# A nanobody against a DUF2750 protein

The binder covered a patch of a DUF2750 domain-containing protein from Alteromonadaceae where a helical face met a strand edge and neighbouring loops. Its CDR1, CDR2 and framework lay over the helical part, while CDR3 ran alongside the strand. Nothing was assayed: all structures and effects on binding were model predictions.

Target: MNEISQENFLALSKMLPELRFEYALTQMIEKQSLWGLYGENGWVMLKADDDACIPIWPHKEFAEAWVKNEFPDCQPKQIDFVEWIGTWLPGMKNNNTLVLVFPLGDDEEGIMLEAEEMIDCIEEDLKKLAANDPS

Starting nanobody: QVQLQESGGGLVQAGGSLRLSCAASRSIIDSSVMNWYRQPPGMQRELVATITVNGLTIYADSVKGRFTISRDRARNTVYLQMNSLKPEDTGVYYCNALDFNSARVYVNDYWGQGTQVTVSS

Predicted structure:
Amino acid sequence: MNEISQENFLALSKMLPELRFEYALTQMIEKQSLWGLYGENGWVMLKADDDACIPIWPHKEFAEAWVKNEFPDCQPKQIDFVEWIGTWLPGMKNNNTLVLVFPLGDDEEGIMLEAEEMIDCIEEDLKKLAANDPS
Amino acid sequence: QVQLQESGGGLVQAGGSLRLSCAASRSIIDSSVMNWYRQPPGMQRELVATITVNGLTIYADSVKGRFTISRDRARNTVYLQMNSLKPEDTGVYYCNALDFNSARVYVNDYWGQGTQVTVSS
């Protein structure tokens, strides 16, 4: 079942990478989840000689659209937000694994950032939410 | 083939303590973020505690101050010490390892089979 409409899919596909990053950050906090790719042997990690990164998306449909022939047996898999902040990002920080946020097709790279920077961004947004919580 | 094996579950009275163990291979223990999850009856599985390769520990709010995760590299084992247990802590507890080792094209995601913890009131 599609999470977003075709109209919204198209609108998001036209956003600049910086706007897609802001959207993805907002969505993972609001929906308490995000999407990666999962294959036979685990979660997909993109590797080059010097860098490793994990691609993530705010909506399943974008992960589906991004899958290339080199990942024919992979499928989108949801990552719980509590798991993302509690074990994924801390582990990625220790291993120097980067986050690739909301990449699109051939020409449209996402924002790539260090796990520590992603942690900082999330913590800032969560502090804003906690400040609005009346006790 | 079993990669992670939990033990130490059982029936305990509220206020009591249990210590769970997760035995793993040396390679998993040396290179993985180790986690404990629990699945309460009829509910979704939830992350309880994390210990990173460098020893940083992170806990769910519901267990902070009561539960302690630790890693014993000599015994290839991760522990979850559970004190001041409450009926709400009842569930199946799972050991999990996330291996971000750069020698692989995947983050390996290993799960144990679970051990039952039941806290009676």

Numbering is sequential along each chain, without an antibody scheme. Each candidate was built on, and compared with, the best design so far, called the working design.

## CDR3 and the CDR2 tip

L98→K with R104→L produced much looser predicted binding than the starting design. L98 had rested against target W88, while R104 only grazed M45 and K47. The variant could not be docked reliably. A charge beside the tryptophan may have been costly, but the substitutions were not separated.

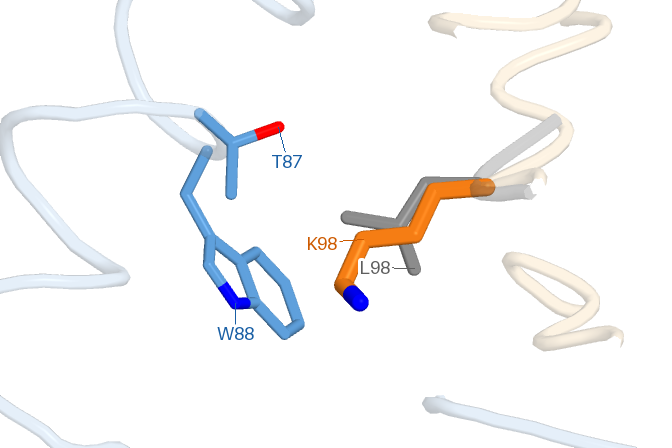
L98→K near target T87 and W88, with the old side chain gray, the new one orange and target residues blue. Each close-up shows one of several predicted models, with close polar atoms joined by dashes; only those that persist from model to model count as bonds in the text.

Next came N54→L, whose predicted binding was far weaker. The binder's asparagine had touched and hydrogen-bonded to target N94, and with leucine no dependable complex emerged. Leucine is similar in size but its side chain cannot hydrogen-bond, suggesting that this spot needed polarity.

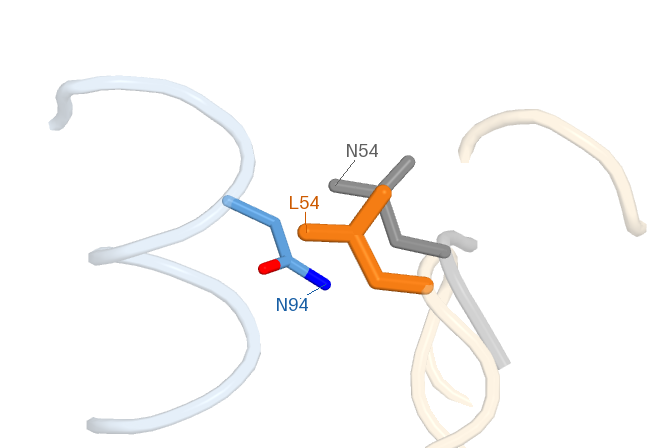
N54→L beside target N94.

Modelled binding with Y106→L worsened sharply. The tyrosine had lain across target N41, G42, W43 and V44, and the variant's placement was uncertain. A shorter, branched, wholly nonpolar side chain perhaps covered this backbone-rich turn poorly.

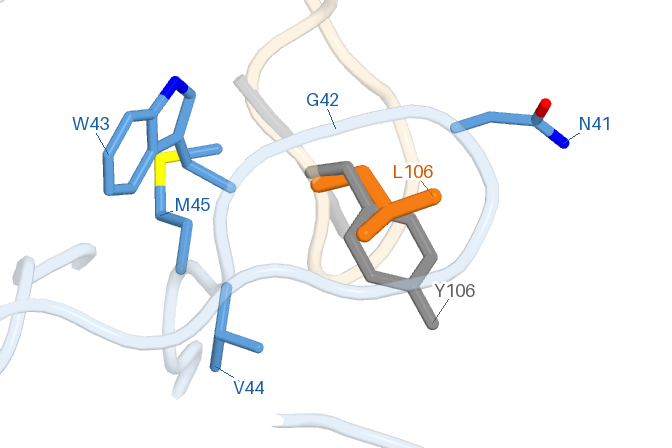
Y106→L against target N41 through M45.

N54→D gave tighter predicted binding. Aspartate kept both the hydrogen bond and the close contact with target N94, so the contacts alone did not explain the gain. A carboxylate may simply accept a hydrogen bond from that amide more strongly. D54 entered the working design.

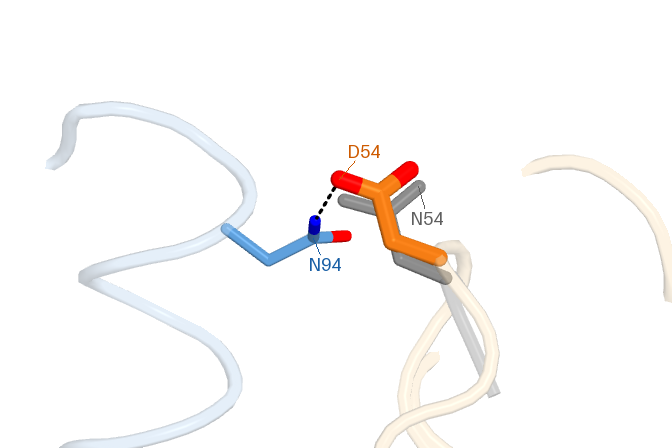
N54→D beside target N94.

For F100→Y with N101→Y, computed binding was much weaker. F100 had nestled among target I54, W88, G91, M92 and N95, with a backbone hydrogen bond to N95, whereas N101 hardly reached the target. No reliable arrangement was found. A hydroxyl might fit badly in that largely nonpolar pocket, though either tyrosine could have been responsible.

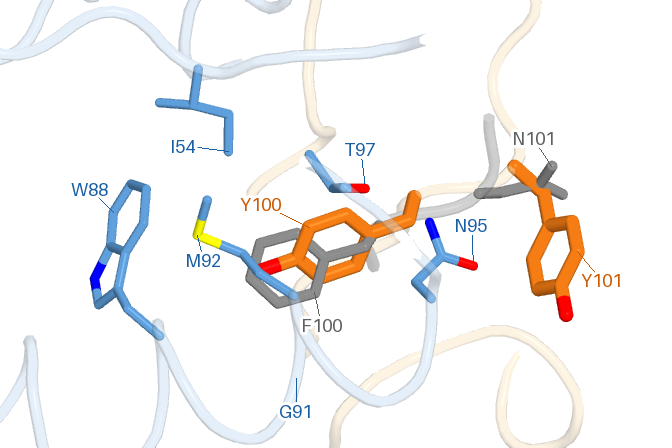
F100→Y and N101→Y near target I54, W88, G91, M92 and N95.

## The helical face and the strand edge

Predicted binding improved with I58→F and V105→M. Where I58 had touched target P90, the phenylalanine lay against V82 and G86. V105 had made a backbone hydrogen bond with target M45, and the longer methionine reached K47. Binder L47 also gained target E83, while binder V33 lost G91. Both larger side chains plausibly buried more surface, and both were carried forward, their separate shares unknown.

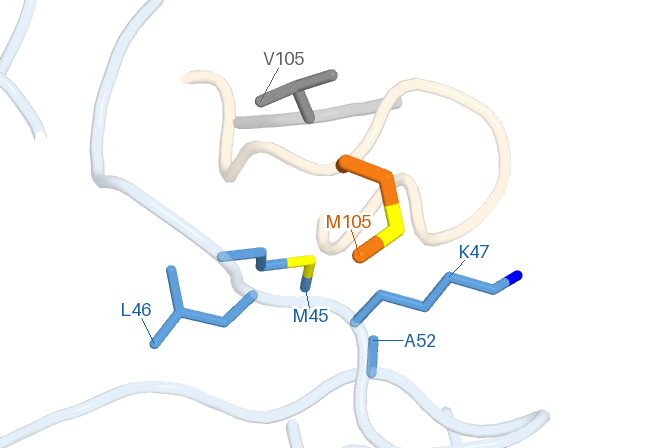
V105→M beside target M45, L46, K47 and A52.

D54→N with N101→Y produced far looser modelled binding than the working design. The restored asparagine still hydrogen-bonded to target N94, and Y101 merely brushed N95. Binder V33 and M105 even gained contacts, with target G91 and F71 respectively, so the contacts did not account for the drop. Giving up aspartate probably contributed, and the tyrosine may have too.

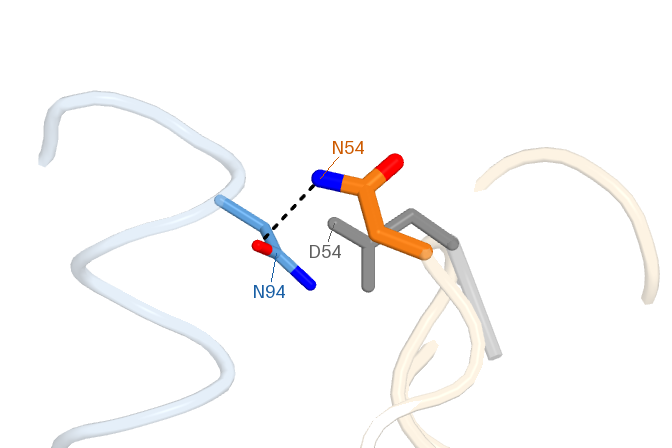
D54→N beside target N94.

The candidate carrying L98→Y and D109→H was predicted to bind much more weakly. L98 had leaned on target W88, and D109 had touched and hydrogen-bonded to W43. The variant had no trustworthy binding geometry. Crowding at one tryptophan, or losing a carboxylate partner at the other, could have been the cause.

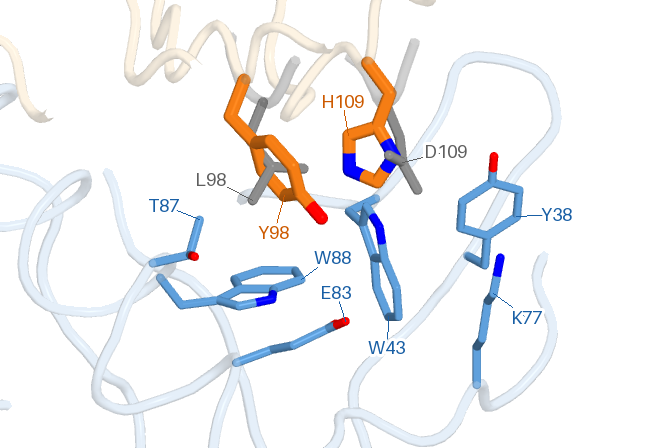
L98→Y and D109→H near target W43, E83, T87 and W88.

## The loops around target P90 and N95

Computed binding with L56→H and S102→R improved. L56 had made no persistent contact, but histidine settled against target P90. S102 had only skimmed the surface, whereas arginine lay along target A52 and N95 and hydrogen-bonded to the backbone of N95 and N96. Elsewhere, binder Y37 gained a hydrogen bond to E83 and V107 reached W88, while F100 lost its backbone bond to N95. Engaging two previously idle positions probably helped, and the working design took both substitutions.

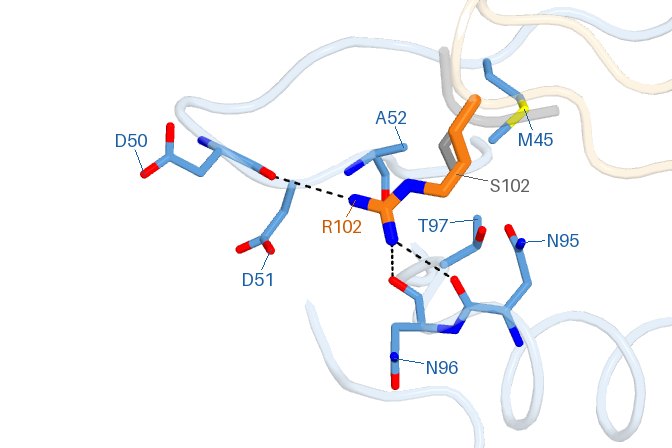
S102→R among target D50, D51, A52, N95 and N96.

V53→L gave essentially equivalent predicted binding. Both side chains made only glancing contact with target N94, so the extra carbon apparently had little to engage. Valine stayed.

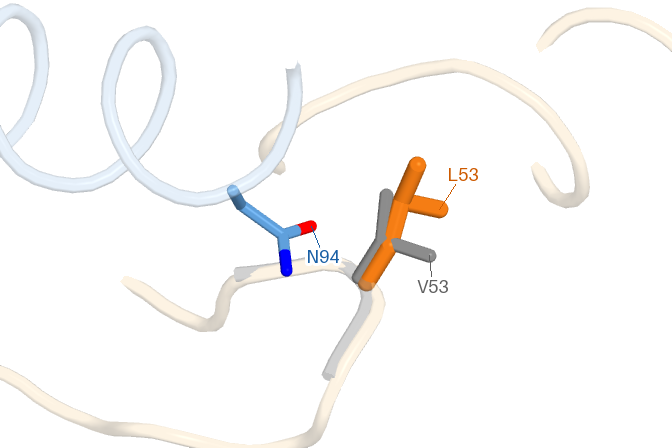
V53→L near target N94.

With L98→P and R102→Y, modelled binding was far weaker. The binder gave up the leucine against target W88 and the arginine that bonded to the N95 and N96 backbone, and it could no longer be placed with confidence. Proline may have distorted the base of CDR3, or the rigid tyrosine may have fitted poorly.

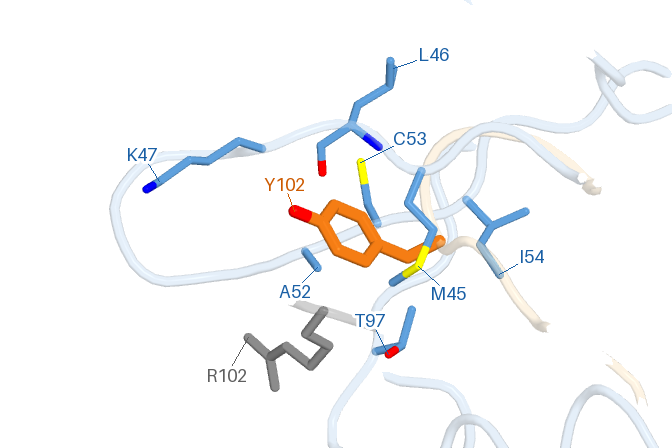
R102→Y, laid onto the earlier design's pose, near target M45, K47, A52 and I54.

## Around target T87 and the CDR3 flank

Predicted binding with T50→S held. Threonine had sat against target T87, and serine kept that contact while hydrogen-bonding to it. The threonine's methyl group seemed dispensable, but with no clear gain T50 was retained.

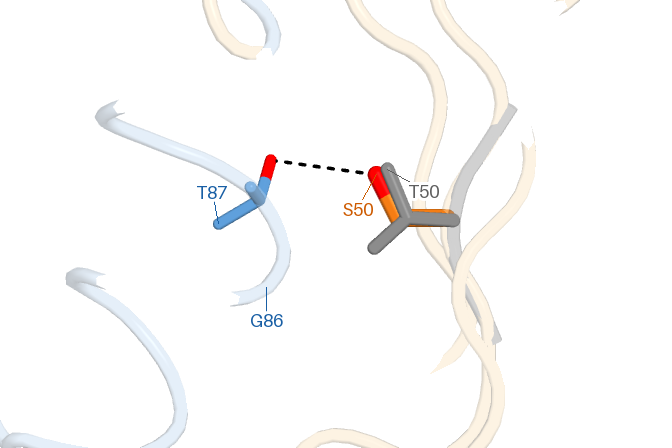
T50→S beside target G86 and T87.

T50→N with F100→A produced much looser computed binding. T50 had touched target T87 and F100 had filled the pocket beside W88 and M92; the variant yielded no credible complex. Emptying that pocket was a likely cause, although the larger residue at 50 could also have interfered.

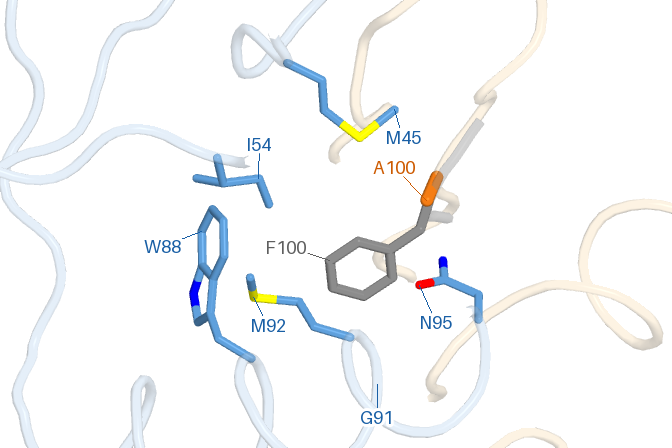
F100→A among target M45, I54, W88, G91, M92 and N95.

The T52→D and L98→F candidate had weaker predicted binding. D52 touched target N94 instead of P90, and F98 added T87 to the leucine's contact with W88. Meanwhile binder L47, D54 and H56 lost close contact with target G86, N94 and P90, respectively. Either the bulkier ring or a second carboxylate beside D54 may have shifted the binder on the helix.

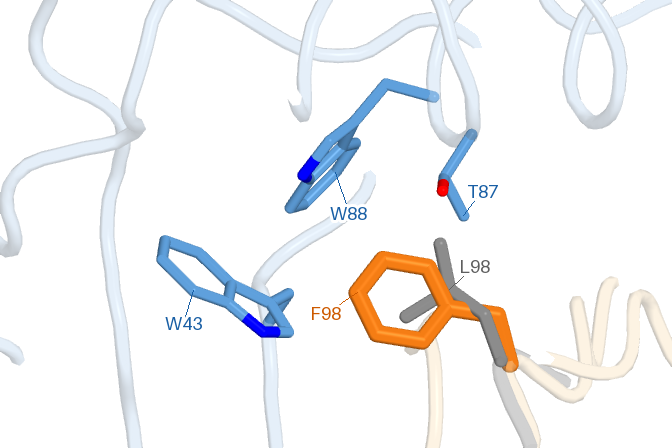
L98→F near target W43, T87 and W88.

Modelled binding held with R102→S and Y106→R. Serine lost the arginine's hydrogen bonds to the target N95 and N96 backbone, R106 touched G42 and V44 where tyrosine had touched N41, and binder Y37 lost its bond to E83. Either the effects offset each other or R102 mattered less than its contacts implied. Position 106 apparently did not require a ring. Neither substitution was kept.

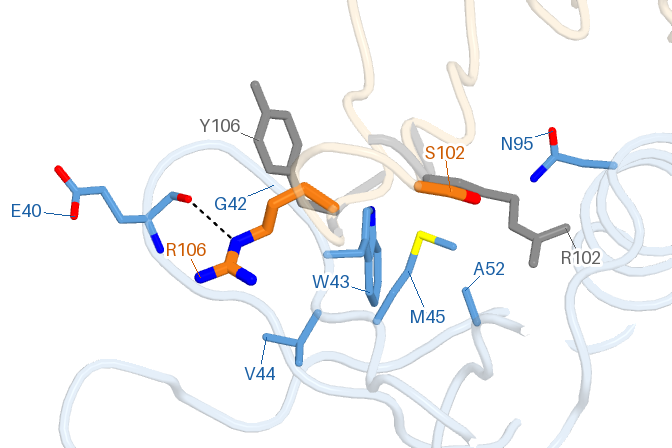
R102→S and Y106→R near target G42, V44, M45, A52 and N95.

T50→L gave far looser predicted binding. Leucine touched target G86 as well as T87, and binder V33 and L98 also reached T87. However, binder L47 lost E83, and D54 lost both its contact and its hydrogen bond with N94. Since serine was tolerated here, leucine's bulk probably displaced the binder from its better contacts.

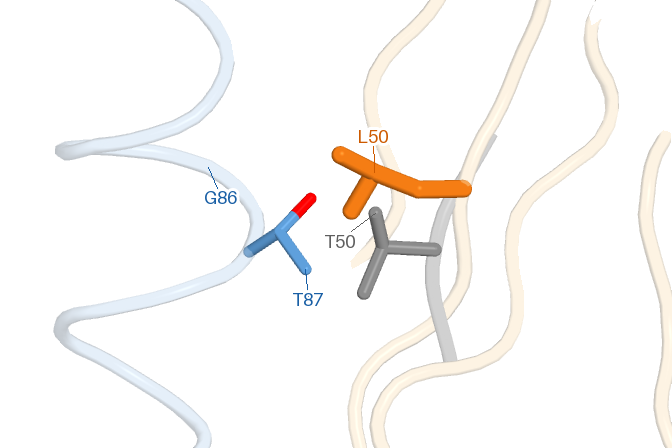
T50→L against target G86 and T87.

## The assembled interface

The best design overall carried N54→D, L56→H, I58→F, S102→R and V105→M. It was predicted to bind far better than the starting nanobody, with a confidently modelled interface.

Final nanobody: QVQLQESGGGLVQAGGSLRLSCAASRSIIDSSVMNWYRQPPGMQRELVATITVDGHTFYADSVKGRFTISRDRARNTVYLQMNSLKPEDTGVYYCNALDFNRARMYVNDYWGQGTQVTVSS

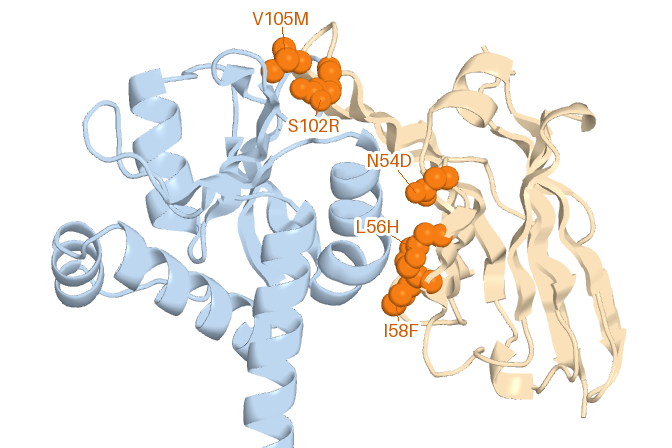
The whole final complex, with the target pale blue, the binder pale orange and side chains that differ from the start as orange spheres.

On the helical face, the predictions favored a small hydroxyl-bearing residue at binder position 50 against target T87, and aspartate at 54 for target N94. Leucine was costly at either position. H56 on target P90 and F58 on V82 and G86 extended the coverage, though each arrived with a partner substitution.

In CDR3, the predictions favored keeping L98 against target W88 and F100 in the adjoining pocket; every replacement fared worse, but all were tried in pairs. M105 and V107 paired their backbones with target M45 and W43 while supplying nonpolar contact. Position 106 suited tyrosine, and perhaps arginine, but not leucine, and arginine at 102 appeared useful without being essential. Overall, the models favored added reach at the rim and disfavored extra bulk beside target T87 and W88.